Scientist: The target is a DUF397 domain-containing protein from Natrialbaceae: MSQSRTQRVRGRSPPDREDGWQVTTVPRRTTNDSGAAVCAVTGATVPLEETHYFVTLRKPTPGRHQPPEFDHLVVAEGALGELDEWLEDD

The starting nanobody, numbered sequentially along its chain, is: QVQLQESGGGLVQPGGSLRLSCAASGFTIGDYFMSWVRQAPGEGREWVSSIDVGEDDKYYADSVKGRFTIARDNVKNTLYLLMDSLKSDDTAVYYCAKFNVYGGSRSAYDYWGQGTQVTVSS

Co-folded model of the target and the binder:
Amino acid sequence: MSQSRTQRVRGRSPPDREDGWQVTTVPRRTTNDSGAAVCAVTGATVPLEETHYFVTLRKPTPGRHQPPEFDHLVVAEGALGELDEWLEDD
Amino acid sequence: QVQLQESGGGLVQPGGSLRLSCAASGFTIGDYFMSWVRQAPGEGREWVSSIDVGEDDKYYADSVKGRFTIARDNVKNTLYLLMDSLKSDDTAVYYCAKFNVYGGSRSAYDYWGQGTQVTVSS
């Protein structure tokens, strides 16, 4: 259930970047892209045609003309159970 | 081939409404983080609204919150921006943009439409 997973991790911060980034959603995704990305949690290669999670991050910003403050994590389908522990505690 | 084509812009009076469309081809629009970004003459690009992957979580800039609605139709593979209560400050070229599939340092919008002009004048 994507909603209950999102509820568990929303607002948590990834440890691999500067402060201010918070998880907003954890949608499940499969694409037609033949490329690959690196799983943020395990470091494994994730073919983007295979099911994975495309975690959305938001960094709140003040001001009208700030650059878009969204980023994403790719998380392998099998690594979802490790995501809670990988994220920083509130 | 990934392509984005905006339409639905035009001239409207203050307080009026418009619906912008962004027809996508070469990818499934529901699989990607999608955004509307606008640029007024002589200004930098300003993020307006985004819609998330797979779920209908929606994000809005403070300047448009309560007046604009982002939506998508996965059957038509089309992104929408419903604009109500338009003001002169909303005058801009409006672009549809697709976020790439990568996270981290490679995160960026990788495809942009050509834009559609919205002009709000009294």

All structures and binding effects here are computed predictions rather than measurements.

What does R106P do in the binder?

Colleague: Predicted binding is essentially unchanged. In CDR3, arginine has no stable partner, and proline only grazes target D71. The starting design remains the template, the best so far, on which each variant is built.

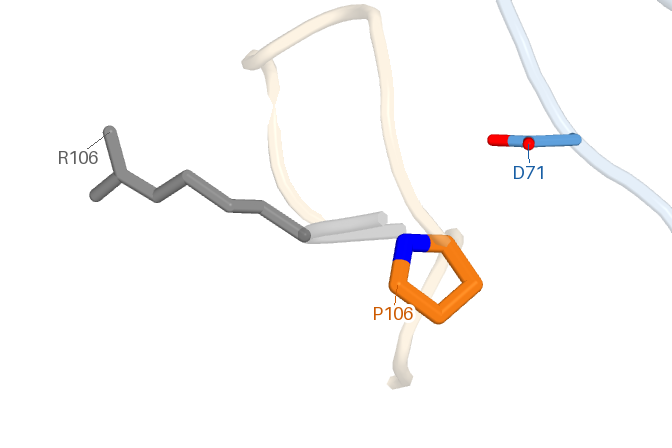
R106P near target D71, with the old binder overlaid on the new pose, the old side chain gray, the new orange and the target blue. The close-ups each come from a single predicted structure, whose polar contacts are dashed; only those that persist from model to model count as bonds in the text.

Scientist: What about F99W, also in CDR3?

Colleague: It is predicted to strengthen binding. Phenylalanine rests against target H72; tryptophan keeps that contact, hydrogen-bonds to H72 and reaches F54 and F70. The larger ring probably covers this aromatic patch more fully. This becomes the template.

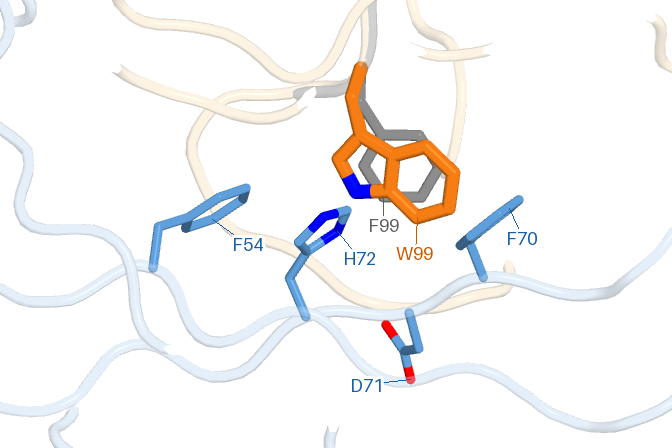
F99W with target F54, F70, D71 and H72.

Scientist: And D31Y, V101K and G103V together?

Colleague: Predicted binding weakens sharply. In CDR1, Y31 adds contacts with target R29 and T30, while in CDR3, V103 meets target H72 and L73. However, K101 loses valine's backbone hydrogen bond to target R29. A positive charge near that arginine may be unfavorable, though no change is isolated.

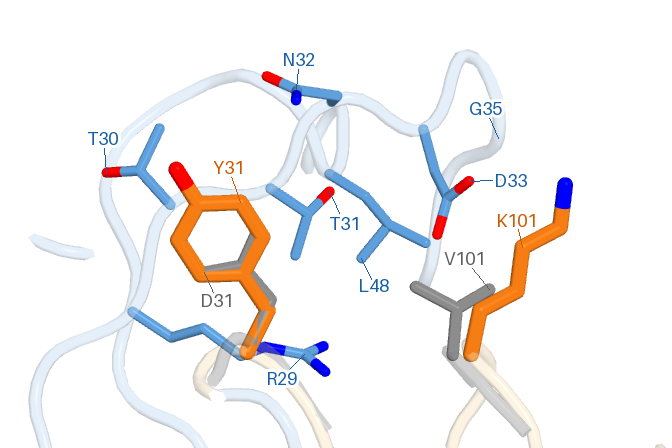
V101K and D31Y with target R29, T30, T31, D33 and L48.

Scientist: How does R106P fare with W99 present?

Colleague: Modelled binding stays about level. Neither residue holds a lasting target contact, and the template keeps arginine.

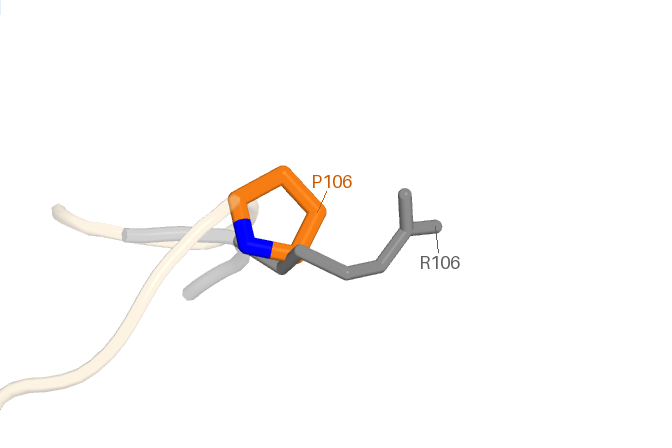
R106P, with no target residue close enough to draw.

Scientist: What about Y32F, G103Y and S105Y?

Colleague: They are predicted to weaken binding greatly. Y103 reaches target A36, A37 and V38, but position 105 loses its backbone hydrogen bond to target D71, and binder V101 trades target R29, D33 and L48 for F54. The added bulk may rearrange CDR3.

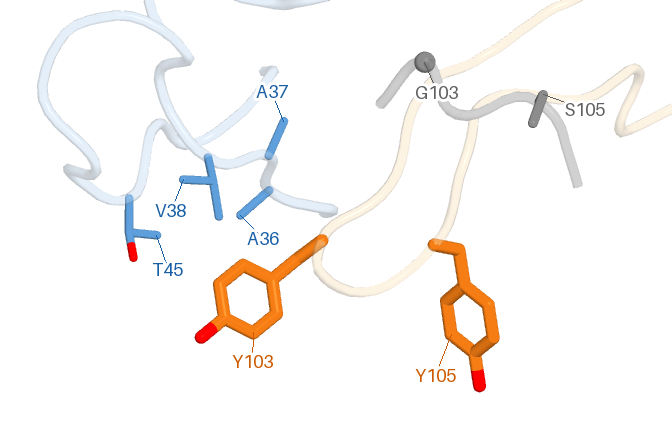
G103Y and S105Y, old binder overlaid, with target A36, A37, V38 and T45.

Scientist: And Y32W alone, in CDR1?

Colleague: That is predicted to weaken binding. Tyrosine skims target R29, T31 and D33. Tryptophan settles against D33, while binder V101 loses target R29 and D33, and binder Y102 loses target L48. The bigger ring seems to displace its CDR3 neighbors.

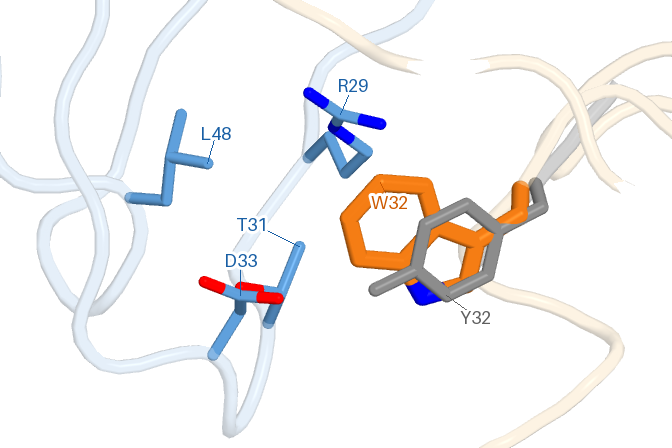
Y32W with target R29, T31, D33 and L48.

Scientist: What happens with S105G, R106P and N107 replacing serine, that is, S107N?

Colleague: This variant is predicted to strengthen binding and becomes the template. G105 keeps the backbone hydrogen bond to target D71. Two previously idle positions engage: P106 lies against target W21, and N107 pairs backbone to backbone with target F70. Binder Y102 also gains target A36. Since proline alone makes little difference, its new neighbors may help reshape the loop.

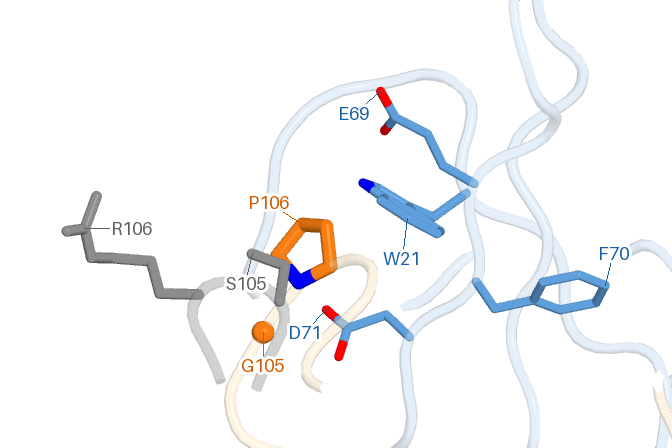
R106P and S105G, old binder overlaid, with target W21, E69, F70 and D71.

Scientist: How about D57E with V101D?

Colleague: Predicted binding strengthens, and both changes enter the template. In CDR2, the longer E57 still touches target T25 and adds a salt bridge to R10. D101 replaces valine's backbone hydrogen bond to target R29 with a salt bridge. Pairing acids with these arginines apparently outweighs D101's proximity to the negative target D33 and the loss of G105's hydrogen bond, though neither change can be credited alone.

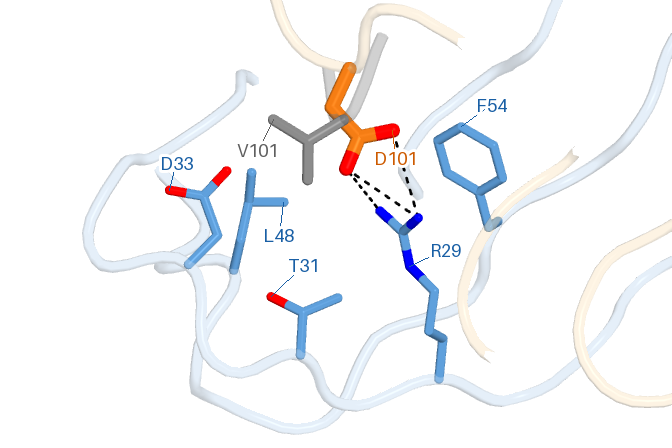
V101D with target R29, T31, D33, L48 and F54.

Scientist: What do F33L, V53W and W99S do?

Colleague: They are predicted to weaken binding severely. In the template, F33 contacts target T56, F70 and H72, V53 contacts target P27, R29 and F54, and W99 covers the aromatic patch. The variant cannot be placed reliably, so lost ring packing and crowding at 53 are only possible explanations.

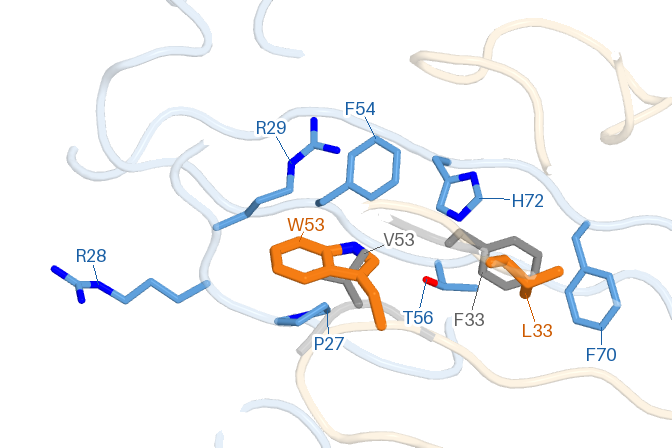
V53W and F33L with target P27, R29, F54, T56, F70 and H72.

Scientist: And S50R, in CDR2?

Colleague: Modelled binding becomes much weaker. Serine just brushes target F70. Arginine presses against it, while binder F33 loses target F70 and H72, and binder D52 loses its hydrogen bond to target T25. There seems to be too little room for a long, charged side chain.

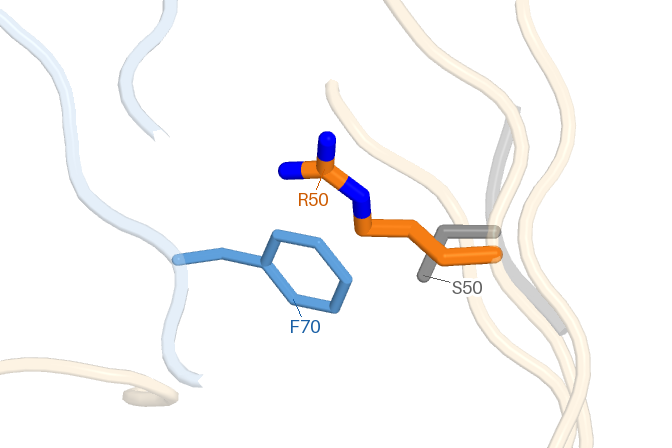
S50R beside target F70.

Scientist: What about F27L, Y59V and Y102R?

Colleague: The combination is predicted to weaken binding. Position 27 has no steady partner either way. V59 retains target F70 but gives up tyrosine's hydrogen bond to T24 and contact with R58. R102 forms a salt bridge with target D33 but loses the packing against G35 and L48. The new charge pair probably cannot replace what the tyrosines supply.

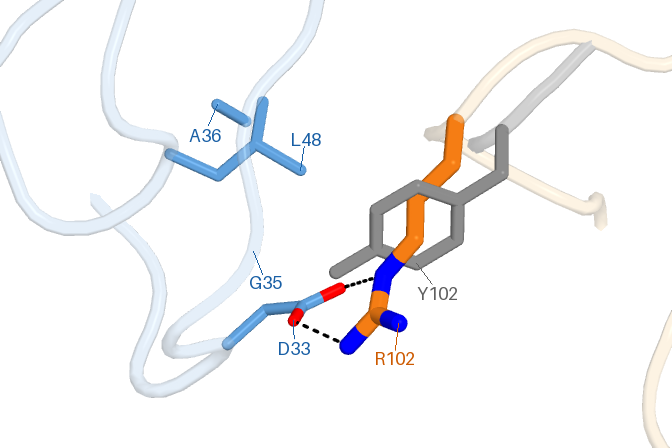
Y102R with target D33, G35, A36 and L48.

Scientist: What does N107V do?

Colleague: It leaves predicted binding about the same, so the template keeps asparagine. The hydrogen bonds to target F70 disappear, as do binder P106's contacts with target W21 and E69. The contacts don't explain why this costs so little.

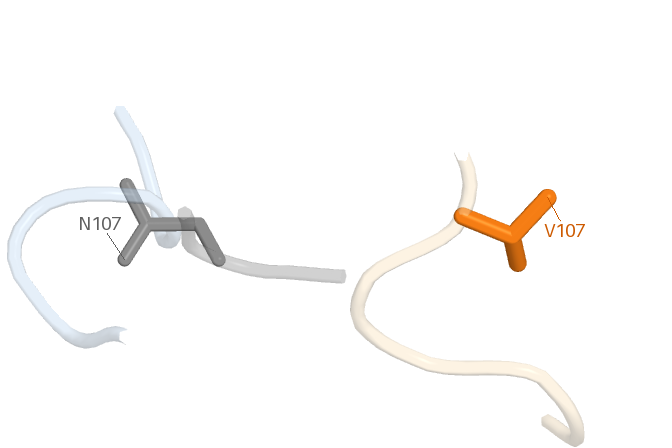
N107V, old binder overlaid, with no target residue near enough to show.

Scientist: And S50R, E55H and W99Y together?

Colleague: A large weakening of binding is predicted. In CDR2, H55 settles against target T25 and P27. Y99 hydrogen-bonds to target D71 and H72 but loses F70, which binder R50 now contacts. As with S50R alone, binder F33 loses target H72 and binder D52 loses its bond to target T25, so the arginine may be enough to explain the result.

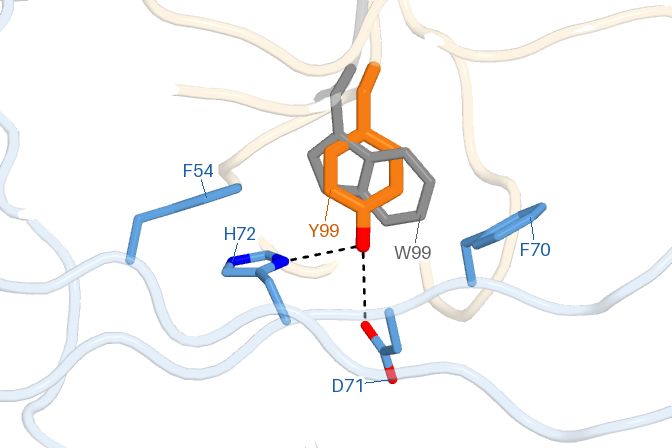
W99Y with target F54, F70, D71 and H72.

Scientist: How does D52Y fare?

Colleague: This single CDR2 change is predicted to weaken binding greatly. Aspartate hydrogen-bonds to target T25 and T56, whereas the tyrosine variant has no dependable placement. A bulky ring probably cannot substitute for a short acceptor between these threonines.

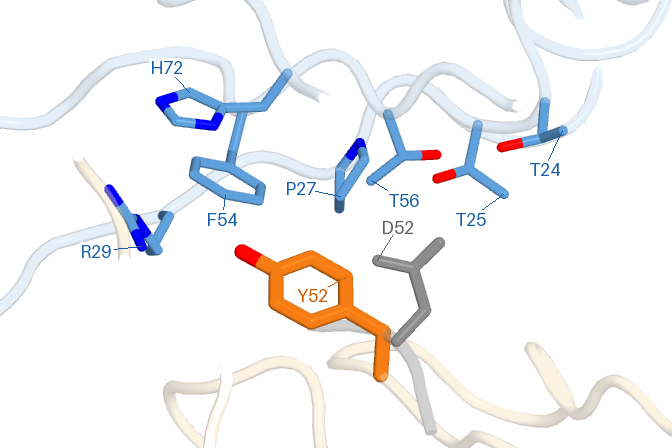
D52Y with target T24, T25, P27, F54 and T56.

Scientist: What about F33N with W99Y?

Colleague: Predicted binding falls steeply. Both original rings contact target F70 and H72, and the variant's position is too uncertain to assign new contacts. Reduced hydrophobic coverage is a plausible cause, but the changes cannot be separated.

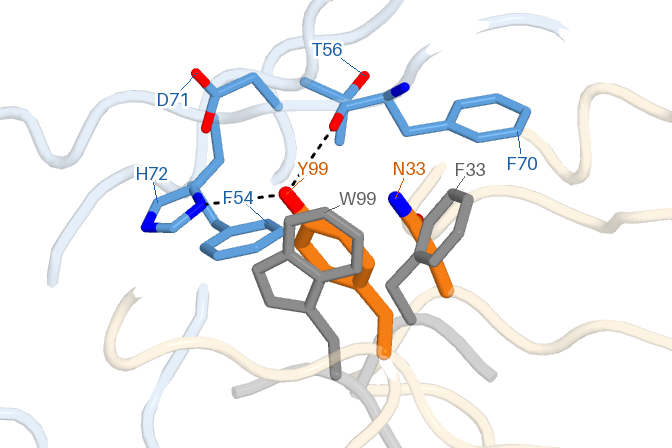
W99Y and F33N with target F54, T56, F70, D71 and H72.

Scientist: And D31L, Y102H and P106L?

Colleague: Together they are predicted to weaken binding. L31 keeps the backbone hydrogen bond to target R29 but stops packing against it. H102 still bonds to target D33 but misses L48, and L106 lacks proline's contacts with target W21 and E69. These small losses may add up.

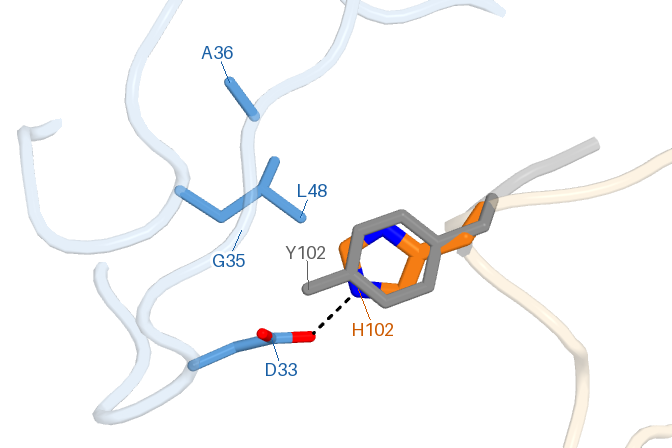
Y102H with target D33, G35, A36 and L48.

Scientist: What does N107R do?

Colleague: Weaker binding is predicted. Arginine loses the hydrogen bonds to target F70, but so does valine without a clear penalty. The cause may therefore lie elsewhere: binder F33, D52 and D101 lose packing against target T56, T25 and F54, respectively.

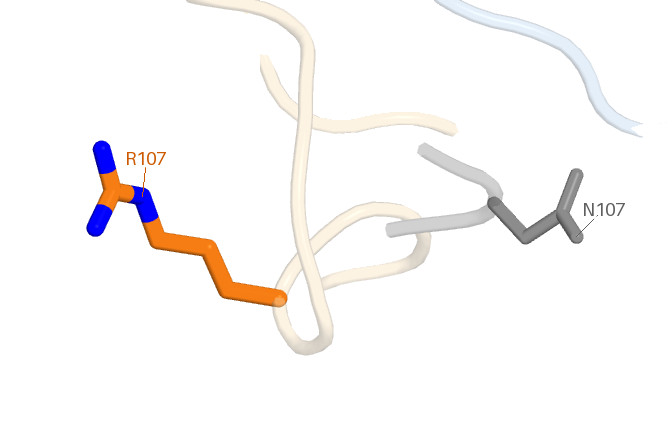
N107R, old binder overlaid, with no target residue within drawing range.

Scientist: Which design ranks highest overall?

Colleague: The template carrying D57E, F99W, V101D, S105G, R106P and S107N, which is predicted to bind far more strongly than the start, with a confidently modelled interface: QVQLQESGGGLVQPGGSLRLSCAASGFTIGDYFMSWVRQAPGEGREWVSSIDVGEDEKYYADSVKGRFTIARDNVKNTLYLLMDSLKSDDTAVYYCAKWNDYGGGPNAYDYWGQGTQVTVSS

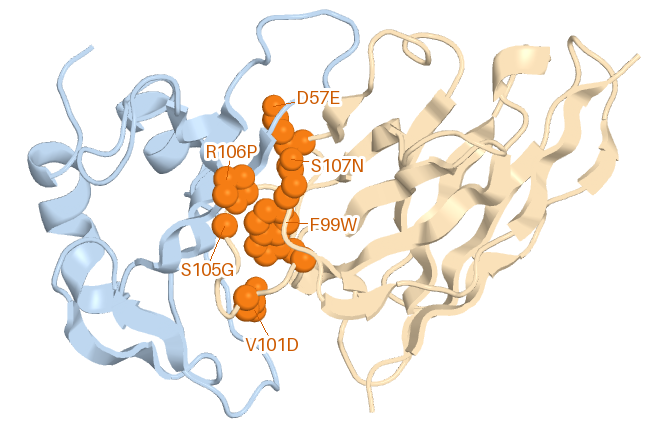
The whole final complex, with the target pale blue, the binder pale orange and side chains differing from the start as orange spheres.

Scientist: So what does this target want from a binder?

Colleague: The predictions favor aromatic coverage of target F54, F70 and H72, supplied by binder W99 and F33, with framework W47 alongside. Around that core, they favor a short hydrogen-bond acceptor at binder 52 for target T25 and T56, and acids at 57 and 101, supported as a pair, for target R10 and R29.

Combined changes also suggest keeping a compact valine at binder 53, tyrosines at 59 and 102 that both pack and hydrogen-bond, and glycine, proline and asparagine at 105 to 107, although valine serves about equally at 107.

The predictions disfavor tryptophan at binder 32, arginine at 50 or 107, and tyrosine at 52. Less directly, they argue against smaller side chains at 33 and 99, lysine at 101 and bulk at 103. Here, a new contact tends not to pay if it displaces neighbors that already fit.